Minibinder edits against a Gemmatimonadota thioesterase family protein

The target, a thioesterase family protein from Gemmatimonadota: MPLPFRVQQRVRWSDCDPLGIIWYGSYLKYFEAAEHDMMRASGLPFETLRLERGVQIPRKAFQVEFHSPAQMDELLDVECGVAKIGQTSLTFRFEAYRASDRAHRASATLTVVSVVKETMQKRPIPDWMREALHPFVIK

The starting minibinder, 80 residues long: SKFTTKLTIFFGPKGLDPRDPEHRAALLEAMREAQKIADKFMEELEESGSKAEVIEKKREFIKEKNGVRFKMTVIVRRER

Structure prediction before any mutation:
Amino acid sequence: MPLPFRVQQRVRWSDCDPLGIIWYGSYLKYFEAAEHDMMRASGLPFETLRLERGVQIPRKAFQVEFHSPAQMDELLDVECGVAKIGQTSLTFRFEAYRASDRAHRASATLTVVSVVKETMQKRPIPDWMREALHPFVIK
Amino acid sequence: SKFTTKLTIFFGPKGLDPRDPEHRAALLEAMREAQKIADKFMEELEESGSKAEVIEKKREFIKEKNGVRFKMTVIVRRER
Repeated sequence: MPLPFRVQQRVRWSDCDPLGIIWYGSYLKYFEAAEHDMMRASGLPFETLRLERGVQIPRKAFQVEFHSPAQMDELLDVECGVAKIGQTSLTFRFEAYRASDRAHRASATLTVVSVVKETMQKRPIPDWMREALHPFVIK
Repeated sequence: SKFTTKLTIFFGPKGLDPRDPEHRAALLEAMREAQKIADKFMEELEESGSKAEVIEKKREFIKEKNGVRFKMTVIVRRER
């Protein structure tokens, strides 16, 4: 079952080794872009969170699994969703598939925590942020 | 103020036996690739303006029904 948010990403020469095979680290850039785009779609682009809402969400944990390599010029479906909204943390889930046949390329989870900038002390995820992210929660 | 970040990488083909010489070569390659990714992850953390220090790094072979799988865990302390 697809995750709630999807963007398409073309594998580019800059993402590959000299033989035209994706460097596995390139998936991390694709997942980051999908996260940013999903946050924008929720109405809370990271610039808004930082400048207008005063929320910082540093990375707490990142797990990644590489299933198979992609090739230059391959089109990927990069999927993202919210796996969990805790009291002070958010967990995002990511998947990358070859768009043509859903061949599984990579998976990841990212946990971030809401903190007070000056002290790095945990703070609750605000209700307005919970509401904005609710449409992207994985069923 | 201190903050920790955990990186976990599952990498490499499944169904390998580390006692088989050909399978051992494939596992060693997986370890090298995981290290490259961990190194890049550290560079990105430091580019964000935080001081970063590795406080724990573990490499494990996870036994599975069809052989083993490589897992790397890196725990990083950050300061702002």

The site centres on a target strand running from Lys60 to Phe66, with Pro58, Arg59 and Met120 toward one end and Trp23 and a helix beginning at Tyr24 alongside. The binder's first strand pairs with the target strand through backbone hydrogen bonds, while its first helix and third strand add side-chain contacts. All structures and effects on binding described here are computed, not measured. Each design edits the best binder so far, called the template, and is compared with it.

The first design has valine in place of Ser1, phenylalanine in place of Lys6, glycine in place of Thr8 and lysine in place of Phe10. Ser1 is peripheral, while the other three pair with target Lys60, Phe62, Val64 and Phe66. Predicted affinity is far lower, and the binder cannot be placed reliably. Glycine favors strands poorly and may loosen the pairing, though no edit is isolated.

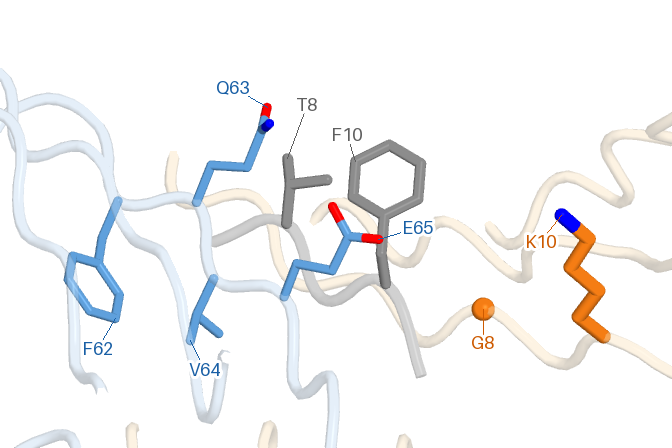
Lysine for Phe10 and glycine for Thr8, laid onto the template's pose, with old side chains gray, new ones orange and target Phe62 to Glu65 blue. Throughout, dashed lines are the polar contacts of just the one model drawn; a bond that most other predictions lack is treated as absent in the text.

The next design puts histidine in place of Leu7, alanine in place of Phe10 and lysine in place of Phe11. Leu7 rests on target Phe62, Phe10 on target Gln63 and Glu65, and Phe11 on target Tyr24 and Phe66. It scores far below the template, with no dependable binding mode. Polar side chains at 7 and 11 probably suit those aromatic partners poorly.

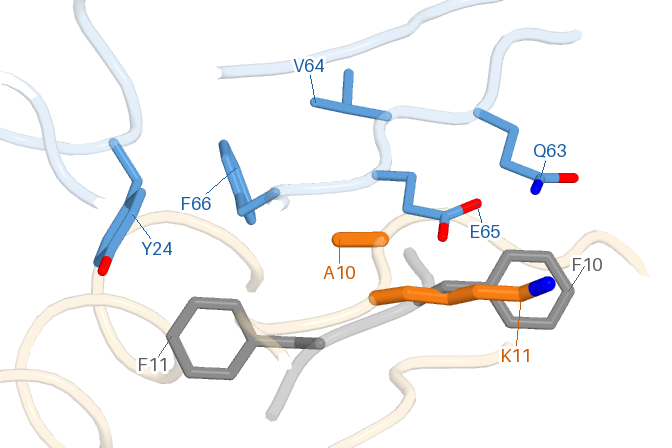
Alanine for Phe10 and lysine for Phe11, with target Tyr24 and Gln63 to Phe66.

A single edit puts methionine in place of Glu44, a helix residue with no lasting target contact. The design is predicted to bind far better and becomes the template. Met44 lies against target Leu28 and Glu32, and binder Ile37, Lys40 and Phe41 now reach that leucine too. Trading a negative charge near target Glu32 for a flexible hydrophobic chain probably lets the helices settle together.

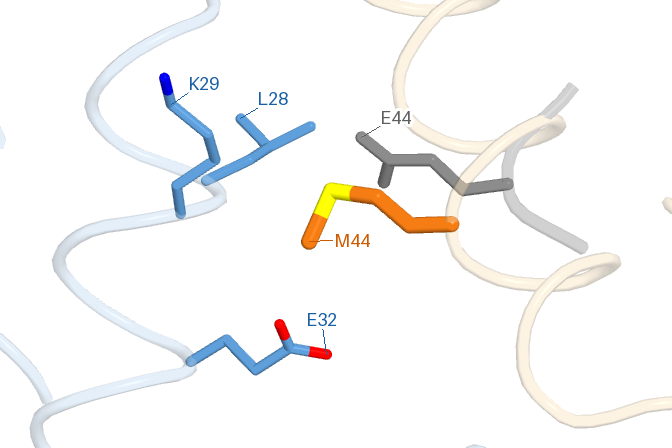
Methionine for Glu44, with target Leu28, Lys29 and Glu32.

Next come glutamine in place of Phe3, tyrosine in place of Thr5, arginine in place of Phe10 and alanine in place of Arg80. The old residues touch, respectively, target Pro58 to Lys60, Arg59, Gln63 with Glu65, and Met120. The set is predicted to be strongly deleterious. Tyr5 spreads along the target strand, but Gln3 and Ala80 hardly reach their partners and binder Thr4 loses its hydrogen bonding to target Lys60. Removing the ring at 3 may unseat this end of the strand.

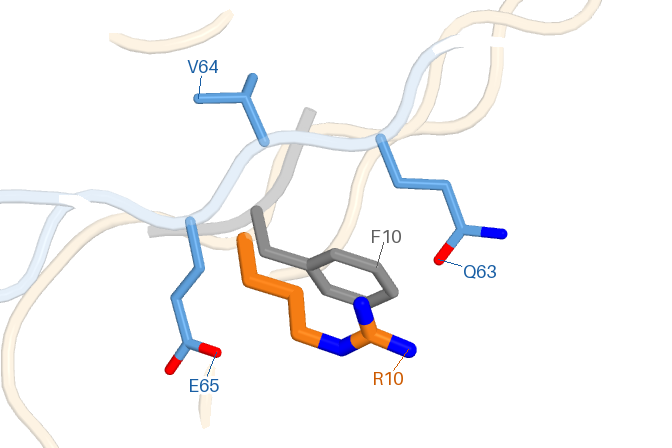
Arginine for Phe10, with target Gln63, Val64 and Glu65.

Another design has tyrosine in place of Phe10, threonine in place of Ile37 and tyrosine in place of Lys40. Phe10 covers target Gln63 and Glu65, Ile37 meets target Tyr24, Leu28 and Phe66, and Lys40 meets target Trp23 and Leu28. Predicted affinity is lower. Tyr10 keeps the old contacts, but Thr37 loses target Tyr24 and Tyr40 trades target Trp23 for Lys29, so the helix edits are the likelier cause.

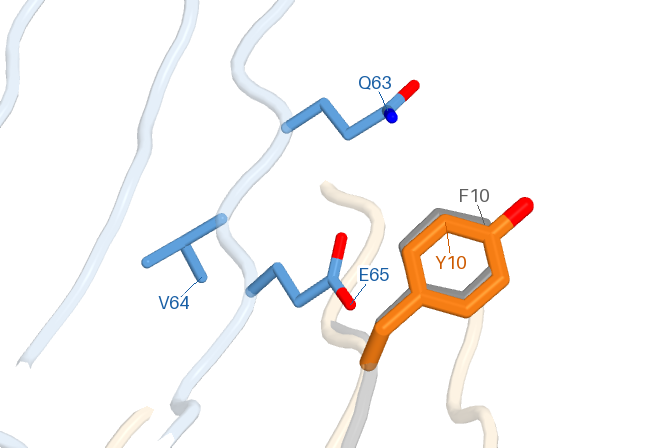
Tyrosine for Phe10, with target Gln63, Val64 and Glu65.

Tyrosine in place of Ser1 is combined with valine in place of Ile37, glutamate in place of Arg69 and glutamine in place of Arg80. Both terminal residues lie near target Met120, Ile37 sits among target Tyr24, Leu28 and Phe66, and Arg69 forms a salt bridge with target Glu65. The design scores level with the template, which stays. Val37 keeps the same partners, Gln80 loses contact and Glu69 faces a like charge, suggesting that the salt bridge is dispensable.

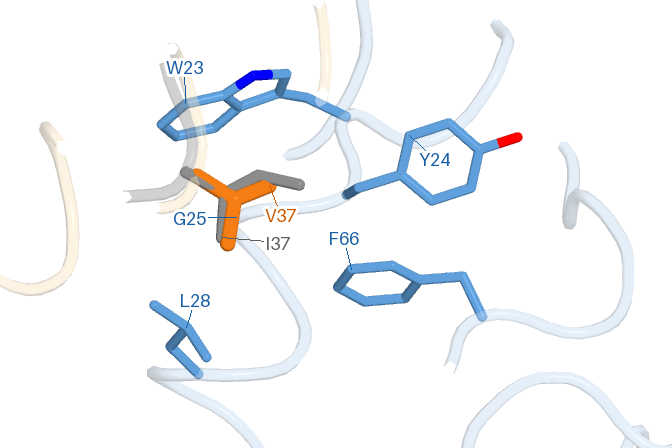
Valine for Ile37, with target Trp23, Tyr24, Gly25, Leu28 and Phe66.

The following design has tryptophan in place of Phe3, valine in place of Thr5, leucine in place of Phe10 and proline in place of Gly15. Phe3 and Thr5 sit around target Arg59, Phe10 covers target Gln63 and Glu65, and Gly15 is in a loop clear of the target. Predicted affinity is higher, and all four edits enter the template. Trp3 reaches target Pro58, Val113 and Val115 and hydrogen bonds to the Arg59 backbone. Val5 meets target Arg59 and Lys60, Leu10 keeps the old contacts and Pro15 makes none. The larger ring and strand-favoring valine may both help.

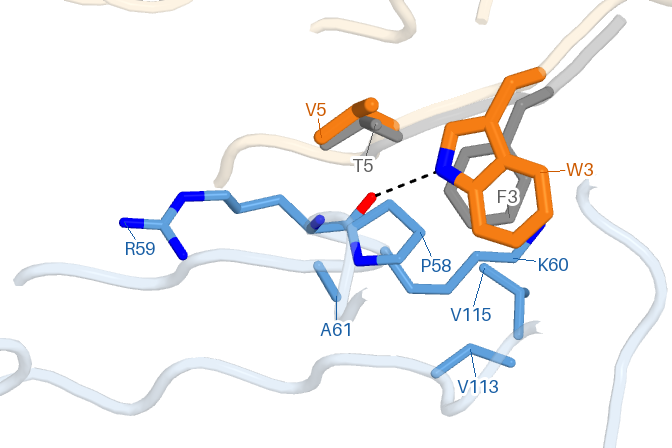
Tryptophan for Phe3 and valine for Thr5, with target Pro58 to Ala61, Val113 and Val115.

Glutamine in place of Glu33 comes with proline in place of Ser48 and tyrosine in place of Ser50. Glu33 hydrogen bonds to target Trp23, while neither serine has a steady partner. This design is predicted to bind far worse. Tyr50 reaches target Met120, but Gln33 loses the hydrogen bond and binder Trp3 leaves target Val113 and Val115. Proline may distort the binder's helix and shift the interface.

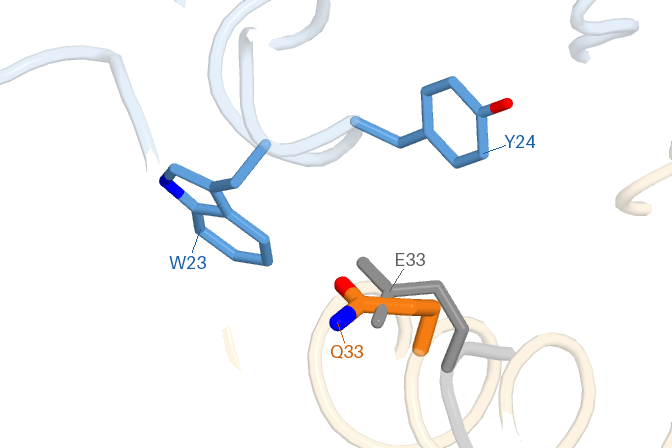
Glutamine for Glu33, with target Trp23 and Tyr24.

The next edits are isoleucine in place of Thr8, aspartate in place of Glu33, methionine in place of Ile37 and tyrosine in place of Arg69. The old side chains touch, in turn, target Gln63, Trp23, the cluster of Tyr24, Leu28 and Phe66, and Glu65. The edits are predicted to destabilize the complex greatly. Ile8 preserves the pairing, but the polar bonds at 33 and 69 go, Met37 shifts from target Tyr24 to Val64, and binder Phe41 leaves target Leu28. The longer methionine may disturb how the helix sits.

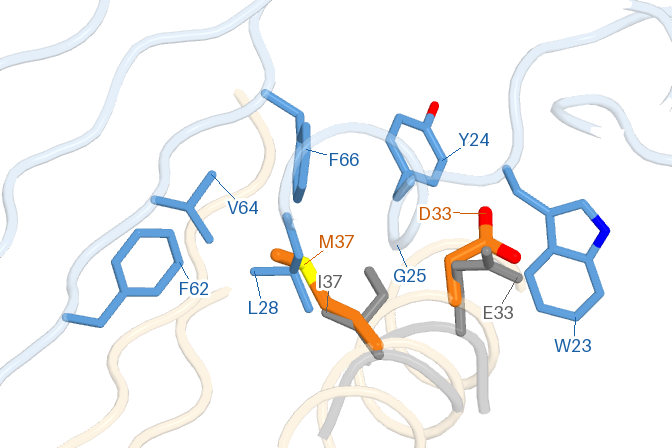
Methionine for Ile37 and aspartate for Glu33, with target Trp23, Tyr24, Leu28, Val64 and Phe66.

Glutamate in place of Lys36 changes a helix residue that only grazes target Trp23. The edit is predicted to be neutral and is not kept. Glu36 gains a hydrogen bond to that tryptophan as binder Glu33 loses its own, which looks like an even exchange.

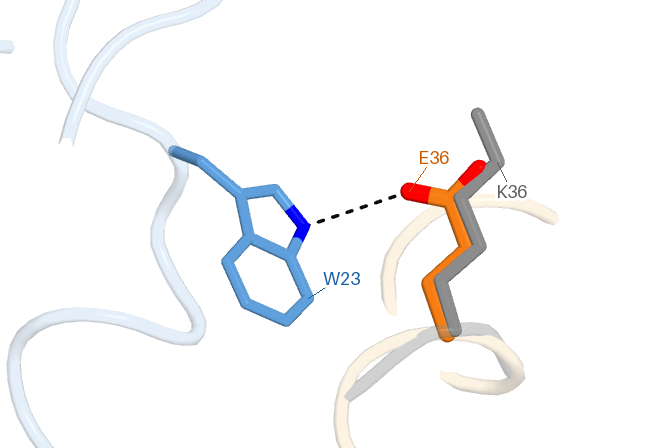
Glutamate for Lys36, with target Trp23.

Glutamate in place of Lys36 returns with leucine in place of Lys40 and glycine in place of Asn66, a binder loop residue off the interface. Lys40 lies against target Trp23, Leu28 and the like-charged Lys29. The design scores above the template and replaces it. Glu36 again bonds to target Trp23, and Leu40 covers target Trp23, Gly25 and Leu28. Since Glu36 alone is neutral, relief of repulsion and a better hydrophobic fit at 40 are plausible reasons, though Gly66 may contribute.

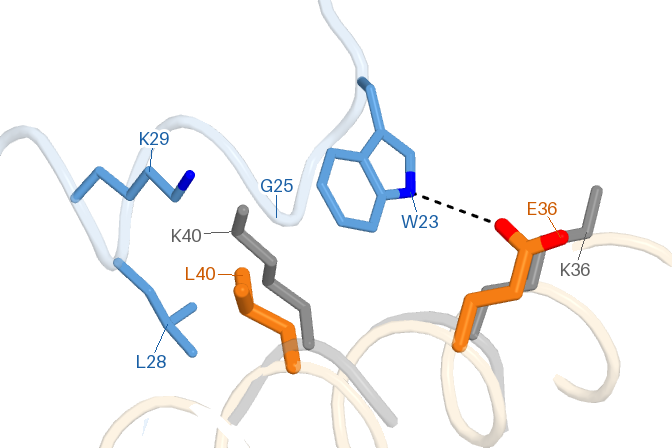
Leucine for Lys40 and glutamate for Lys36, with target Trp23, Gly25, Leu28 and Lys29.

A further design has serine in place of Thr4, methionine in place of Ile9, isoleucine in place of Phe11 and leucine in place of Phe41. Thr4 bonds to target Lys60, Ile9 and Phe11 share target Phe66, and Phe41 spans target Leu28 and Phe62. Predicted affinity is much lower. Met9, Ile11 and Leu41 largely give up the target's aromatic rings, and binder Ile37 and Met44 leave target Leu28. Shape therefore seems to matter here as well as hydrophobicity.

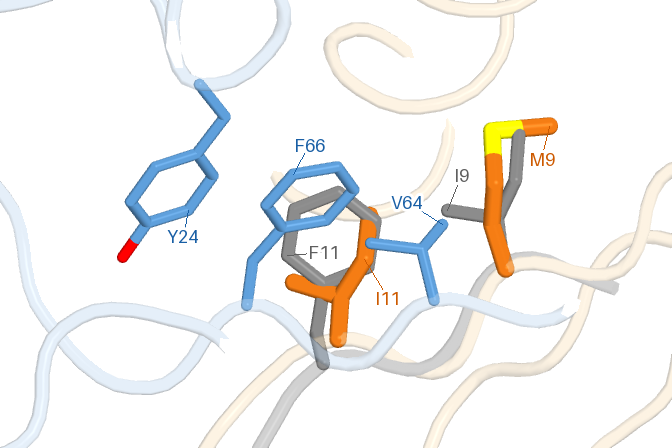
Methionine for Ile9 and isoleucine for Phe11, with target Tyr24, Val64 and Phe66.

Glutamine in place of Ile9 is tried with isoleucine in place of Leu10, methionine in place of Phe11 and glutamate in place of Arg69. Ile9 and Phe11 cover target Tyr24, Val64 and Phe66, while Leu10 and Arg69 meet target Glu65. The design scores far below the template, and its placement is uncertain. Glu69 was tolerated in an earlier combination, so suspicion falls mainly on the polar residue at 9 and the missing ring at 11.

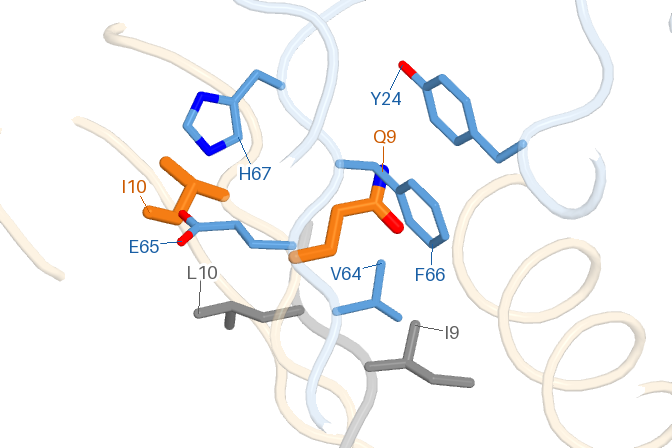
Isoleucine for Leu10 and glutamine for Ile9, laid onto the template's pose, with target Tyr24 and Val64 to His67.

Tyrosine in place of Phe70 alters a third-strand residue with no regular target partner. Predicted affinity is essentially unchanged, and the template stays. Tyr70 also remains off the interface, which probably explains why its hydroxyl matters little.

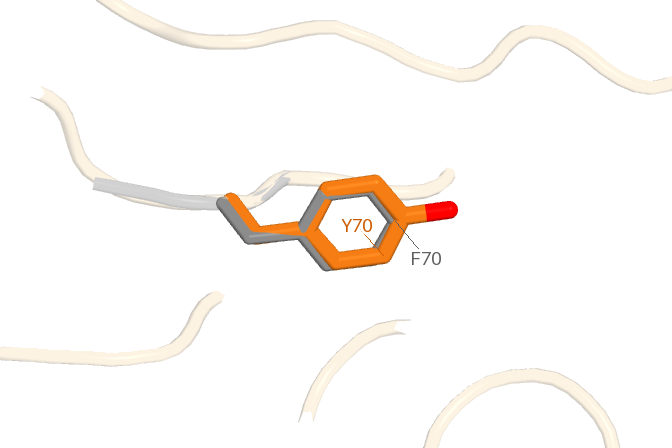
Tyrosine for Phe70, with no target residue near enough to draw.

Glutamine in place of Glu33 is now tried alone, in a template where Glu33 only brushes target Trp23 and Tyr24. The design is predicted to bind about as well and is not adopted. Gln33 rests on target Tyr24 and hydrogen bonds to its backbone without evident benefit. This points to Pro48 or Tyr50 as the cause of the earlier loss, although the template has since changed.

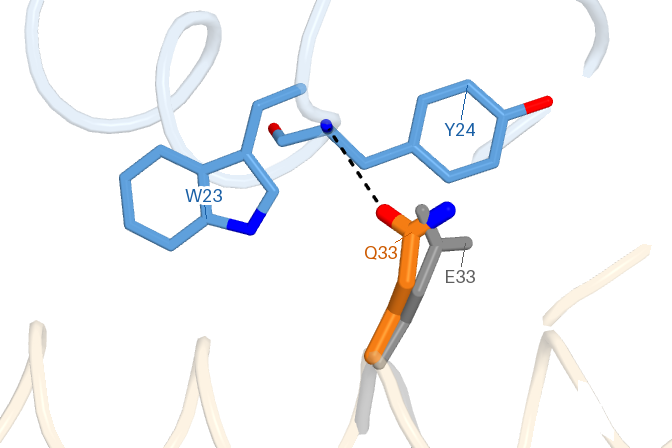
Glutamine for Glu33, beside target Trp23 and Tyr24.

Another set puts tyrosine in place of Leu10, alanine in place of Gly12, glycine in place of Glu33 and alanine in place of Glu36. Leu10 and Gly12 bond to the backbone of target Phe66, Glu33 lies near target Trp23, and Glu36 hydrogen bonds to that tryptophan. The design is predicted to bind much worse. The pairing survives, but Ala12 takes over target His67 from binder Pro13, and Ala36 touches target Trp23 without a hydrogen bond. That lost bond and a helix-weakening glycine are possible causes.

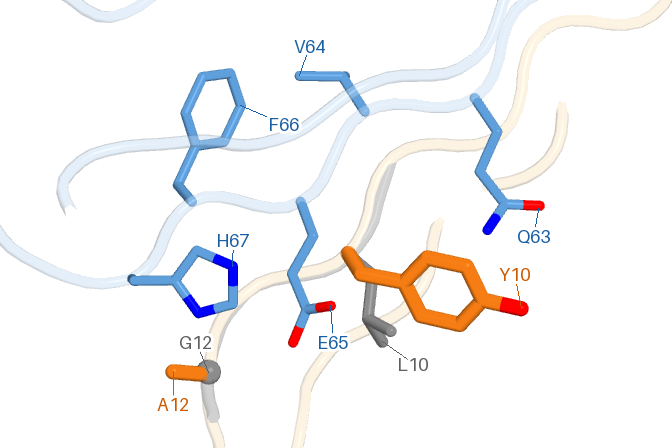
Tyrosine for Leu10 and alanine for Gly12, with target Gln63 to His67.

Histidine in place of Gly12 is joined by leucine in place of both Ile37 and Met44 and glutamate in place of Leu45. Gly12 bonds to target Phe66, Ile37 and Met44 lie along the target helix, and Leu45 touches target Arg59. Predicted affinity falls far below the template's. Glu45 gains a salt bridge to that arginine, but His12 loses the backbone bond, Leu37 loses target Tyr24 and Gly25, and Leu44 loses target Glu32. Binder Glu36 and Leu40 also leave target Trp23, suggesting a poorer fit along the helix.

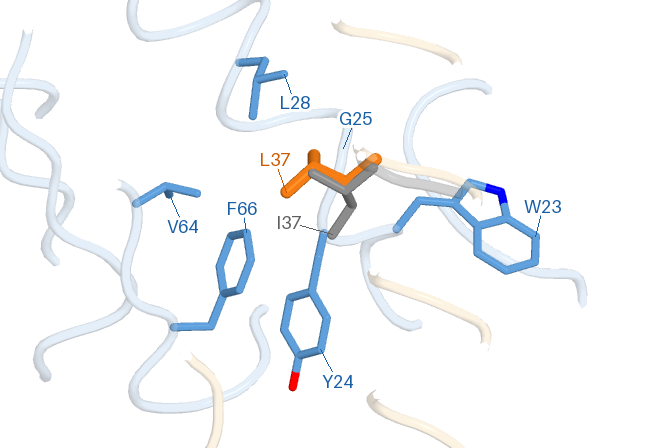
Leucine for Ile37, with target Trp23 to Gly25, Leu28, Val64 and Phe66.

The best design carries Trp3, Val5, Leu10, Pro15, Glu36, Leu40, Met44 and Gly66, has a confidently modelled interface and is predicted to bind far better than the start: SKWTVKLTILFGPKPLDPRDPEHRAALLEAMREAQEIADLFMEMLEESGSKAEVIEKKREFIKEKGGVRFKMTVIVRRER

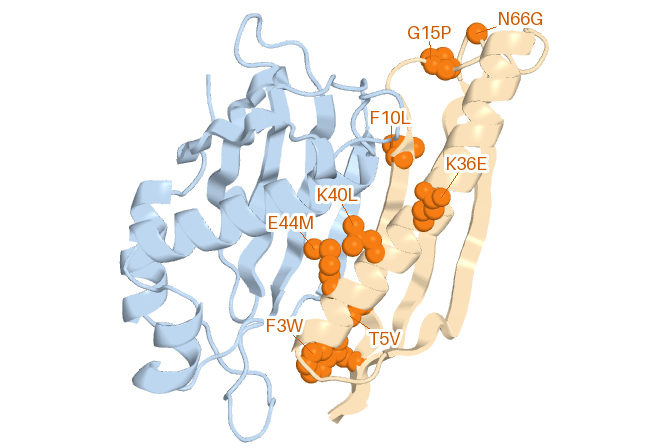
The final complex, with the target pale blue, the binder pale orange and side chains that differ from the start as orange spheres.

The predictions favor a binder whose residues 4 to 12 pair with target Lys60 to Phe66, with Leu7, Ile9, Phe11 and Phe41 covering target Phe62, Val64, Phe66 and Tyr24. They also favor a hydrophobic helix face around target Leu28: isoleucine or valine at 37, leucine at 40 and methionine at 44, the only edit predicted to help on its own. With less certainty, they favor a large aromatic at 3 near target Pro58, glycine at 12, and a hydrogen bond acceptor at 33 or 36 for target Trp23. Binder position 10 accepts phenylalanine or leucine, and the salt bridge from 69 appears optional. Judging from combined edits, the things to avoid are polar residues at 3, 7, 9, 11 or 37, loss of the rings at 11 and 41, and glycine or proline within the pairing strand or the helix.